User: The target is the Gfo/Idh/MocA-like oxidoreductase N-terminal domain-containing protein from Halomonadaceae.

Target sequence: MSQHAGGGLFRALLHWRPLGRSGKKARRRLPVIVCGLDYAHYRVLTRLARSRRYIALAAIDDYPWHHGTQVEGVRVYYPSEVPSLVERHGVVAVVYCHDDDLAVFADETRERLATQGVPYVCRRTTRISRPS

Starting minibinder sequence: MSKYVRMVEENKLRKYLQEKGPDMTLEELLQIFREVYNALPEEEKKEFTGFFAHVLRQILERMRARAQ

Predicted starting complex, target first:
Amino acid sequence: MSQHAGGGLFRALLHWRPLGRSGKKARRRLPVIVCGLDYAHYRVLTRLARSRRYIALAAIDDYPWHHGTQVEGVRVYYPSEVPSLVERHGVVAVVYCHDDDLAVFADETRERLATQGVPYVCRRTTRISRPS
Amino acid sequence: MSKYVRMVEENKLRKYLQEKGPDMTLEELLQIFREVYNALPEEEKKEFTGFFAHVLRQILERMRARAQ
């Protein structure tokens, strides 16, 4: 009786098949951090919002008046918070657009990120889709 | 060529606006917007508008805080 309504039919469609198909790949976008809030970073954030592979977990700025605000739905954090975000969320890359962007990281923070093995990825080209 | 267009190309405009914007008038800030907006390819104008609006809002909030 309880399977009778549309519910039973929907379960039957699931068995139709196959194969490892339905649970093959839960879509879980890989989290990245965008280091900066200038126009180039804004463009990166808008492109990540449409990405099927990556999600922008955080944007980084060292000015206190940006902290906790959002840019394109992405929350702004301090540079010193990045290692904790990496640990808690499994961040796969820190994206930057200009070499000077990375100057916001103090030496201690850079050492922690190096120990965690998080790569820096430059978005001067179309490399966001392939963060190897 | 506008120096502000160079700042966009060099990834420096936001920091410049953060440092100098609270001491500018709204008219001055909007002139910066127009100079860059008019110089950008059509496909970037919407993105730049969103970016600048975000930065401008933060500048205006700081200006109000200082008036207290």

Expert: All structures and binding changes described here are computational predictions, not experimental observations.

User: Is the binder change K15H expected to enhance or reduce affinity?

Expert: It is expected to do neither, so the starting design remains the running best. In binder helix 2, Lys15 only grazes target Asp38, whereas histidine rests against target Tyr63. Meanwhile, binder Gln58 loses its hydrogen bond to target His66, which may offset the new packing.

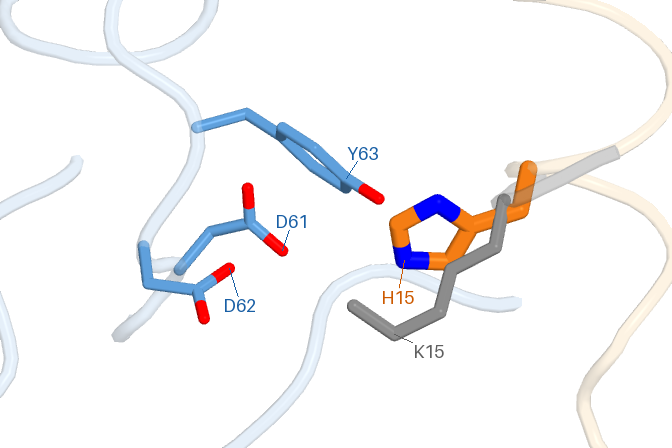
K15H is shown with the old side chain in gray, the new one in orange, and target Asp61, Asp62 and Tyr63 in blue. The close-ups each come from a single predicted structure, whose polar contacts are dashed; the discussion ignores those that don't recur across predictions.

User: Does the F51I candidate bind the target less well than the running best?

Expert: Yes, it is predicted to bind far less well. Phe51, in binder helix 4, lies against target Asp38, Tyr39 and Tyr42. With isoleucine, the binder has no reliable placement on the target. A shorter, branched side chain probably cannot replace a flat ring against those tyrosines.

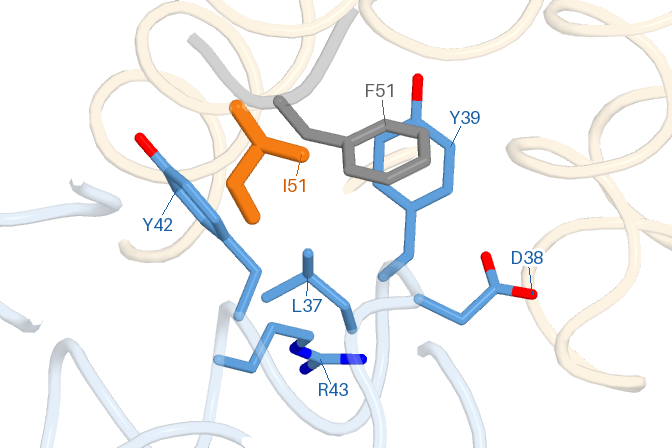
F51I is shown with target Leu37, Asp38, Tyr39, Tyr42 and Arg43.

User: Is binding gained or reduced with R14P?

Expert: Predicted binding is greatly reduced. Arg14, in binder helix 2, packs against target Leu37 and Asp38, forms a salt bridge with target Asp61 and hydrogen-bonds to target His66. Its backbone also hydrogen-bonds to that same Asp38. The proline complex is too uncertain to show new contacts, but proline lacks a backbone NH and restricts the chain's shape, so it plausibly disrupts this backbone attachment.

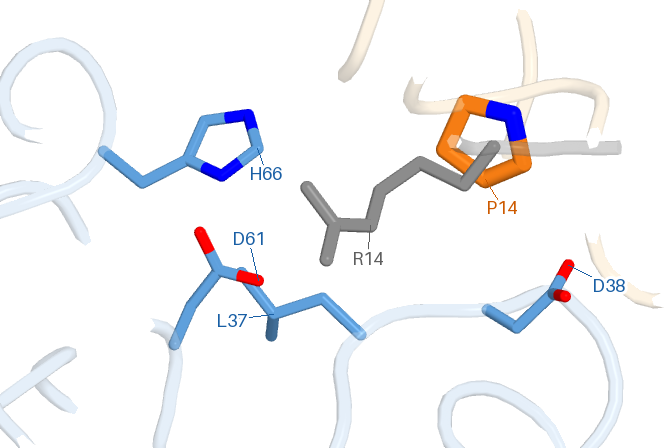
R14P is shown with target Leu37, Asp38, Asp61 and His66.

User: Is F51L expected to be affinity-enhancing or affinity-reducing?

Expert: It is expected to be strongly reducing, and the binder keeps Phe51. Where phenylalanine sits against target Asp38, Tyr39 and Tyr42, leucine yields no dependable bound arrangement. Leucine suits a helix well and branches farther from the backbone than isoleucine, so the missing ring is the likelier problem for both.

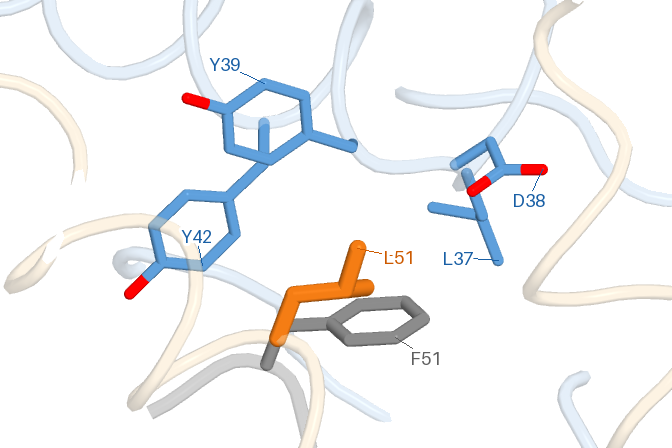
F51L is shown with target Leu37, Asp38, Tyr39 and Tyr42.

User: Does the L13R candidate bind less well than the running best?

Expert: Yes, its computed binding is much weaker. Leu13, in binder helix 2, hydrogen-bonds to target Asp38 through its backbone, and the arginine candidate cannot be positioned with confidence. Arginine could make the same bond, so that contact alone does not explain the loss. Leucine may help hold the binder's fold together in a way a long, charged side chain cannot.

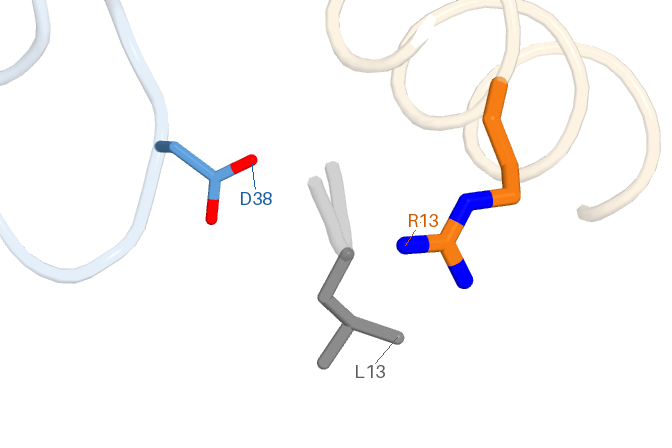
L13R is laid onto the earlier design's pose beside target Asp38.

User: Is binding gained or reduced with N11G?

Expert: A large gain is predicted, and this candidate becomes the running best. Asn11, in the loop between binder helices 1 and 2, packs against target Asp38 and His98 and hydrogen-bonds to target Asp101. Glycine gives up that bond and only brushes the target's Asp38 and His98. Having no side chain, it may relieve crowding or let the loop turn more comfortably, which could outweigh the lost contacts.

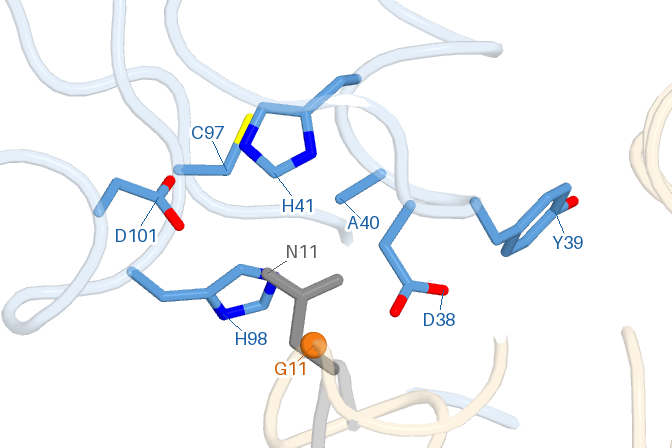
N11G is shown with nearby target residues, including Asp38, His98 and Asp101.

User: With Gly11 now in the binder, is E44W expected to enhance or reduce affinity?

Expert: It is expected to reduce affinity sharply. Glu44, in binder helix 4, hydrogen-bonds to target Tyr39 through both backbone and side chain, and lies against target Arg43, forming a salt bridge. Tryptophan keeps the backbone bond and the packing and reaches target Thr126, Arg127 and Ile128, but loses the salt bridge and the side-chain hydrogen bond.

Elsewhere, binder Glu9 gains a hydrogen bond to the backbone of target Ile128, while binder Arg14 loses its bond to target His66. The broader contact apparently does not make up for the well-matched polar interactions.

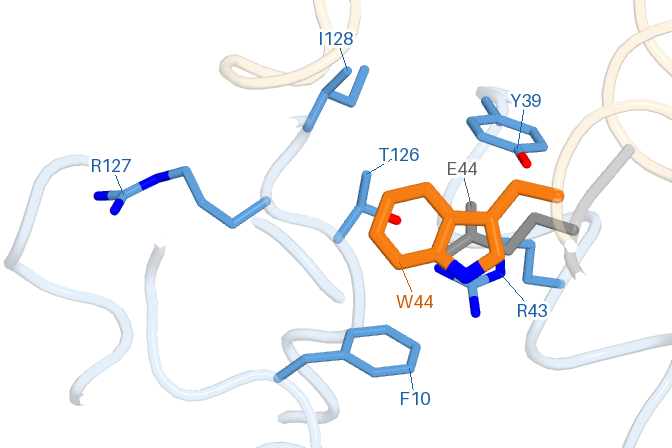
E44W is shown with target Phe10, Tyr39, Arg43, Thr126, Arg127 and Ile128.

User: Does the G11L candidate bind less well than the running best?

Expert: Yes, far less well in the prediction, so Gly11 stays in the binder loop. Glycine hardly meets target Asp38 and His98, while leucine presses against both and against target Cys97. Asparagine and leucine each make more contact than glycine and fare much worse, which suggests that this loop needs room or backbone freedom more than packing.

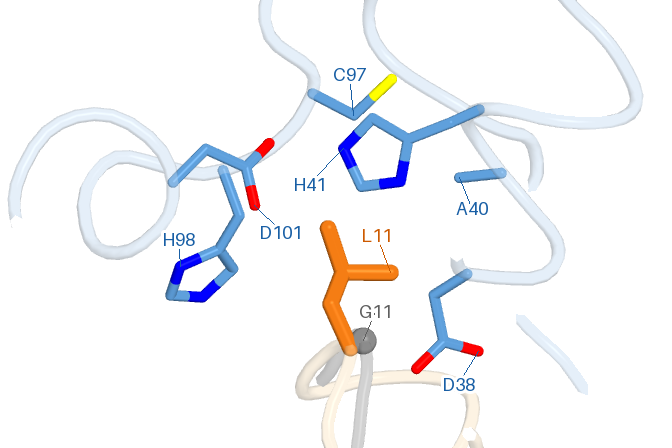
G11L is shown with nearby target residues, including Asp38, Cys97 and His98.

User: Is binding gained or reduced with E47D?

Expert: A gain is predicted, and E47D joins N11G in the running best. Glu47, in binder helix 4, forms a salt bridge with target Arg43. Aspartate preserves it and also packs against target Tyr39 and Arg43. Carrying the same charge on a side chain one carbon shorter probably allows a snugger fit.

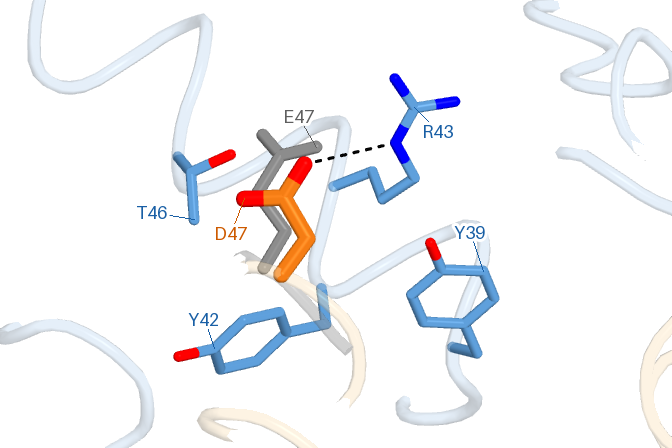
E47D is shown with target Tyr39, Tyr42, Arg43 and Thr46.

User: Is F51V expected to be affinity-enhancing or affinity-reducing?

Expert: It is expected to be strongly reducing, so the change is dropped. Binder Phe51 covers target Asp38, Tyr39 and Tyr42, whereas valine gives no trustworthy complex. Isoleucine, leucine and valine all fall far short, suggesting that this patch needs the ring's size or aromatic character as well as its hydrophobicity.

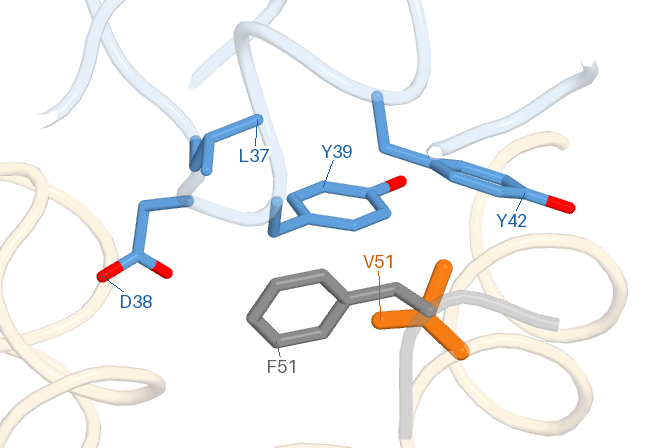
F51V is shown with target Leu37, Asp38, Tyr39 and Tyr42.

User: Does the E61G candidate bind less well than the running best?

Expert: No, it is predicted to bind about as well, and the running best stands. Neither glutamate nor glycine at this position in binder helix 4 makes lasting contact with the target. Binder Lys15 gains a salt bridge with target Asp62, and binder Glu44 a hydrogen bond to the backbone of target Arg127, without evident net benefit.

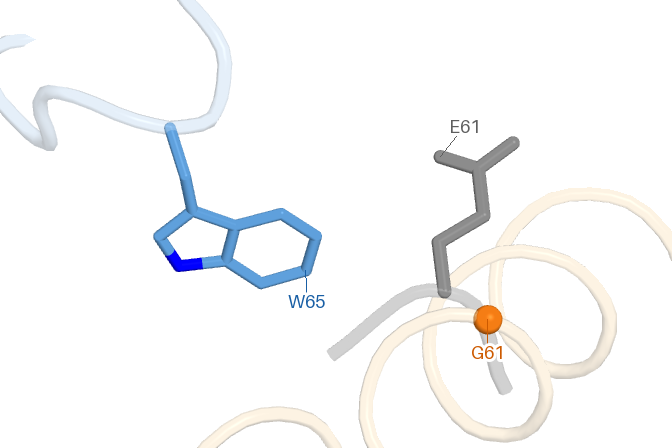
E61G is shown with target Trp65.

User: Is binding gained or reduced with H54P?

Expert: Neither; modelled binding is about the same, and the change is not kept. His54, in binder helix 4, rests on target Val71, while proline has no consistent target contact. Binder Lys15 gains a salt bridge with target Asp62, and binder Gln18 stops packing against target His66. Proline often disturbs helices, and the contacts do not show why it is tolerated here, but the histidine's packing appears dispensable.

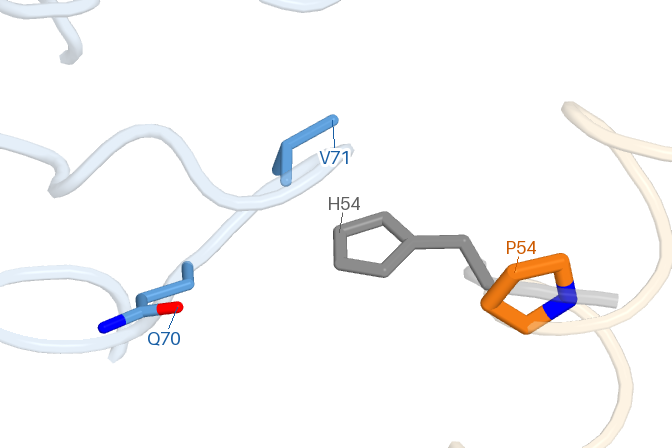
H54P is shown with target Gln70 and Val71.

User: Is V8L expected to enhance or reduce affinity?

Expert: It is expected to do neither, so Val8 remains in binder helix 1. Both valine and leucine lean against target Tyr39. Either seems to supply enough hydrophobic surface for that ring, with nothing gained from the extra carbon.

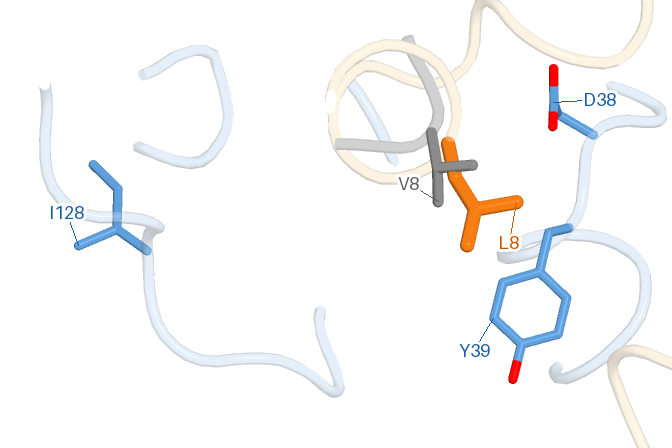
V8L is shown with target Asp38, Tyr39 and Ile128.

User: Does the A65S candidate bind less well than the running best?

Expert: No, its computed binding is much the same, and Ala65 stays in binder helix 4. Neither alanine nor serine engages the target steadily, so the added hydroxyl presumably has no partner there.

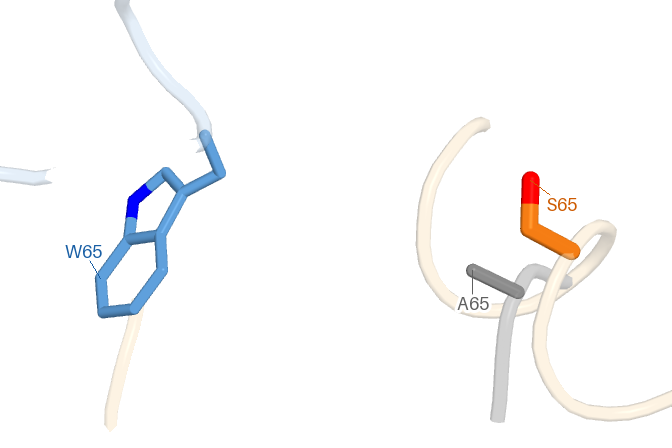
A65S is shown with target Trp65.

User: Is binding gained or reduced with T25S?

Expert: Neither; predicted binding is essentially unchanged, and the binder keeps Thr25. It sits in a loop away from the interface, where serine likewise makes no regular target contact. Removing a methyl group while keeping the hydroxyl seems to matter little there.

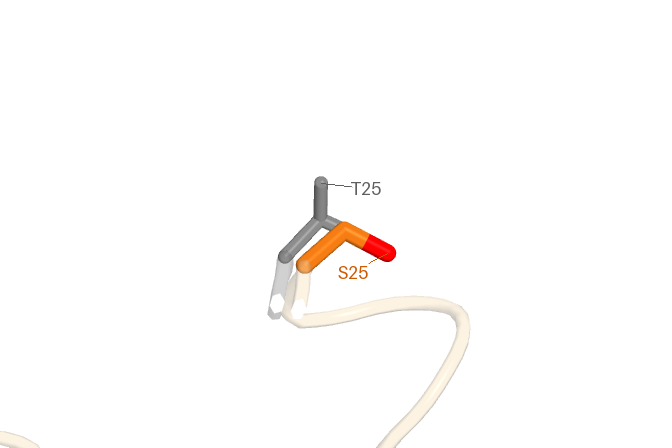
T25S is shown with no target residue close enough to be drawn.

User: Is R14N expected to be affinity-enhancing or affinity-reducing?

Expert: It is expected to be enhancing, and this candidate becomes the running best. Just before the change, Arg14 in binder helix 2 hydrogen-bonds to target His66 and to the backbone of target Leu37. It also packs against target Leu37 and Asp38, with its own backbone bonded to the latter.

Asparagine keeps the bond to target Leu37 and the interactions with target Asp38, but gives up the rest. Binder Gln18 also loses a hydrogen bond to target His66. These losses do not explain the gain. One possibility is that asparagine, unlike proline, preserves the backbone attachment, while being less costly to hold still than a long, flexible arginine.

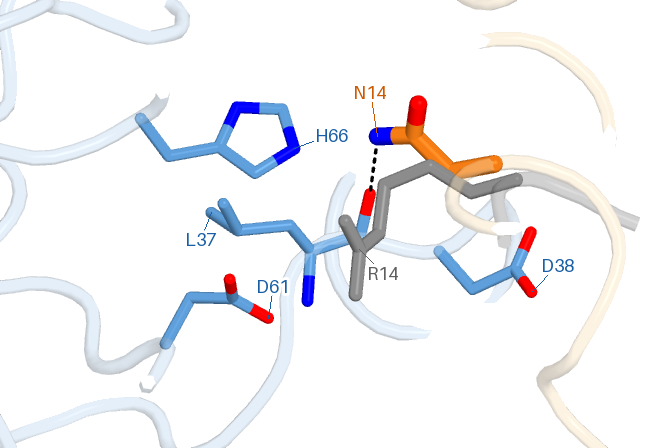
R14N is shown with target Leu37, Asp38, Asp61 and His66.

User: Which candidate is best overall?

Expert: The one carrying N11G+R14N+E47D. It is predicted to bind far better than the starting design, and its interface is modelled with confidence.

Its sequence is: MSKYVRMVEEGKLNKYLQEKGPDMTLEELLQIFREVYNALPEEEKKDFTGFFAHVLRQILERMRARAQ

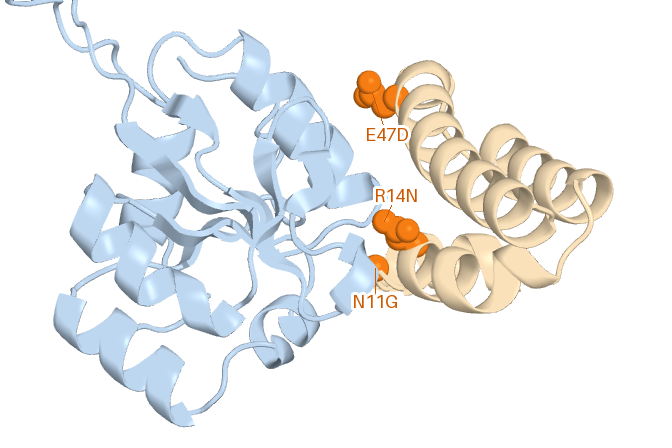
The whole final complex is shown with the target in pale blue, the binder in pale orange, and the side chains that differ from the start as orange spheres.

User: What does this target want from a binder?

Expert: The predictions favor an interface built around target Asp38, Tyr39, Tyr42 and Arg43. The backbones of binder Lys12, Leu13 and Asn14 hydrogen-bond to target Asp38. In this stretch of the binder, the preferred residues are a flexible glycine at 11, a hydrophobic leucine at 13, and a compact, polar asparagine at 14 that reaches the backbone of target Leu37.

On binder helix 4, they favor the aromatic Phe51 against target Tyr39 and Tyr42, and acidic side chains facing target Arg43. Those are glutamate at 44 and the shorter aspartate at 47, which also pairs with target Arg47 in the final complex. Binder Val8, Leu40 and Phe48 add hydrophobic packing around target Tyr39, though only position 8 is varied, and leucine does as well there. The changes tried at binder positions 15, 25, 54, 61 and 65 make little difference.

In the binder, the predictions argue against asparagine or leucine at 11, arginine at 13, proline at 14, tryptophan at 44 and branched aliphatic side chains at 51. They appear to favor a close fit and matched chemistry over simply adding contact.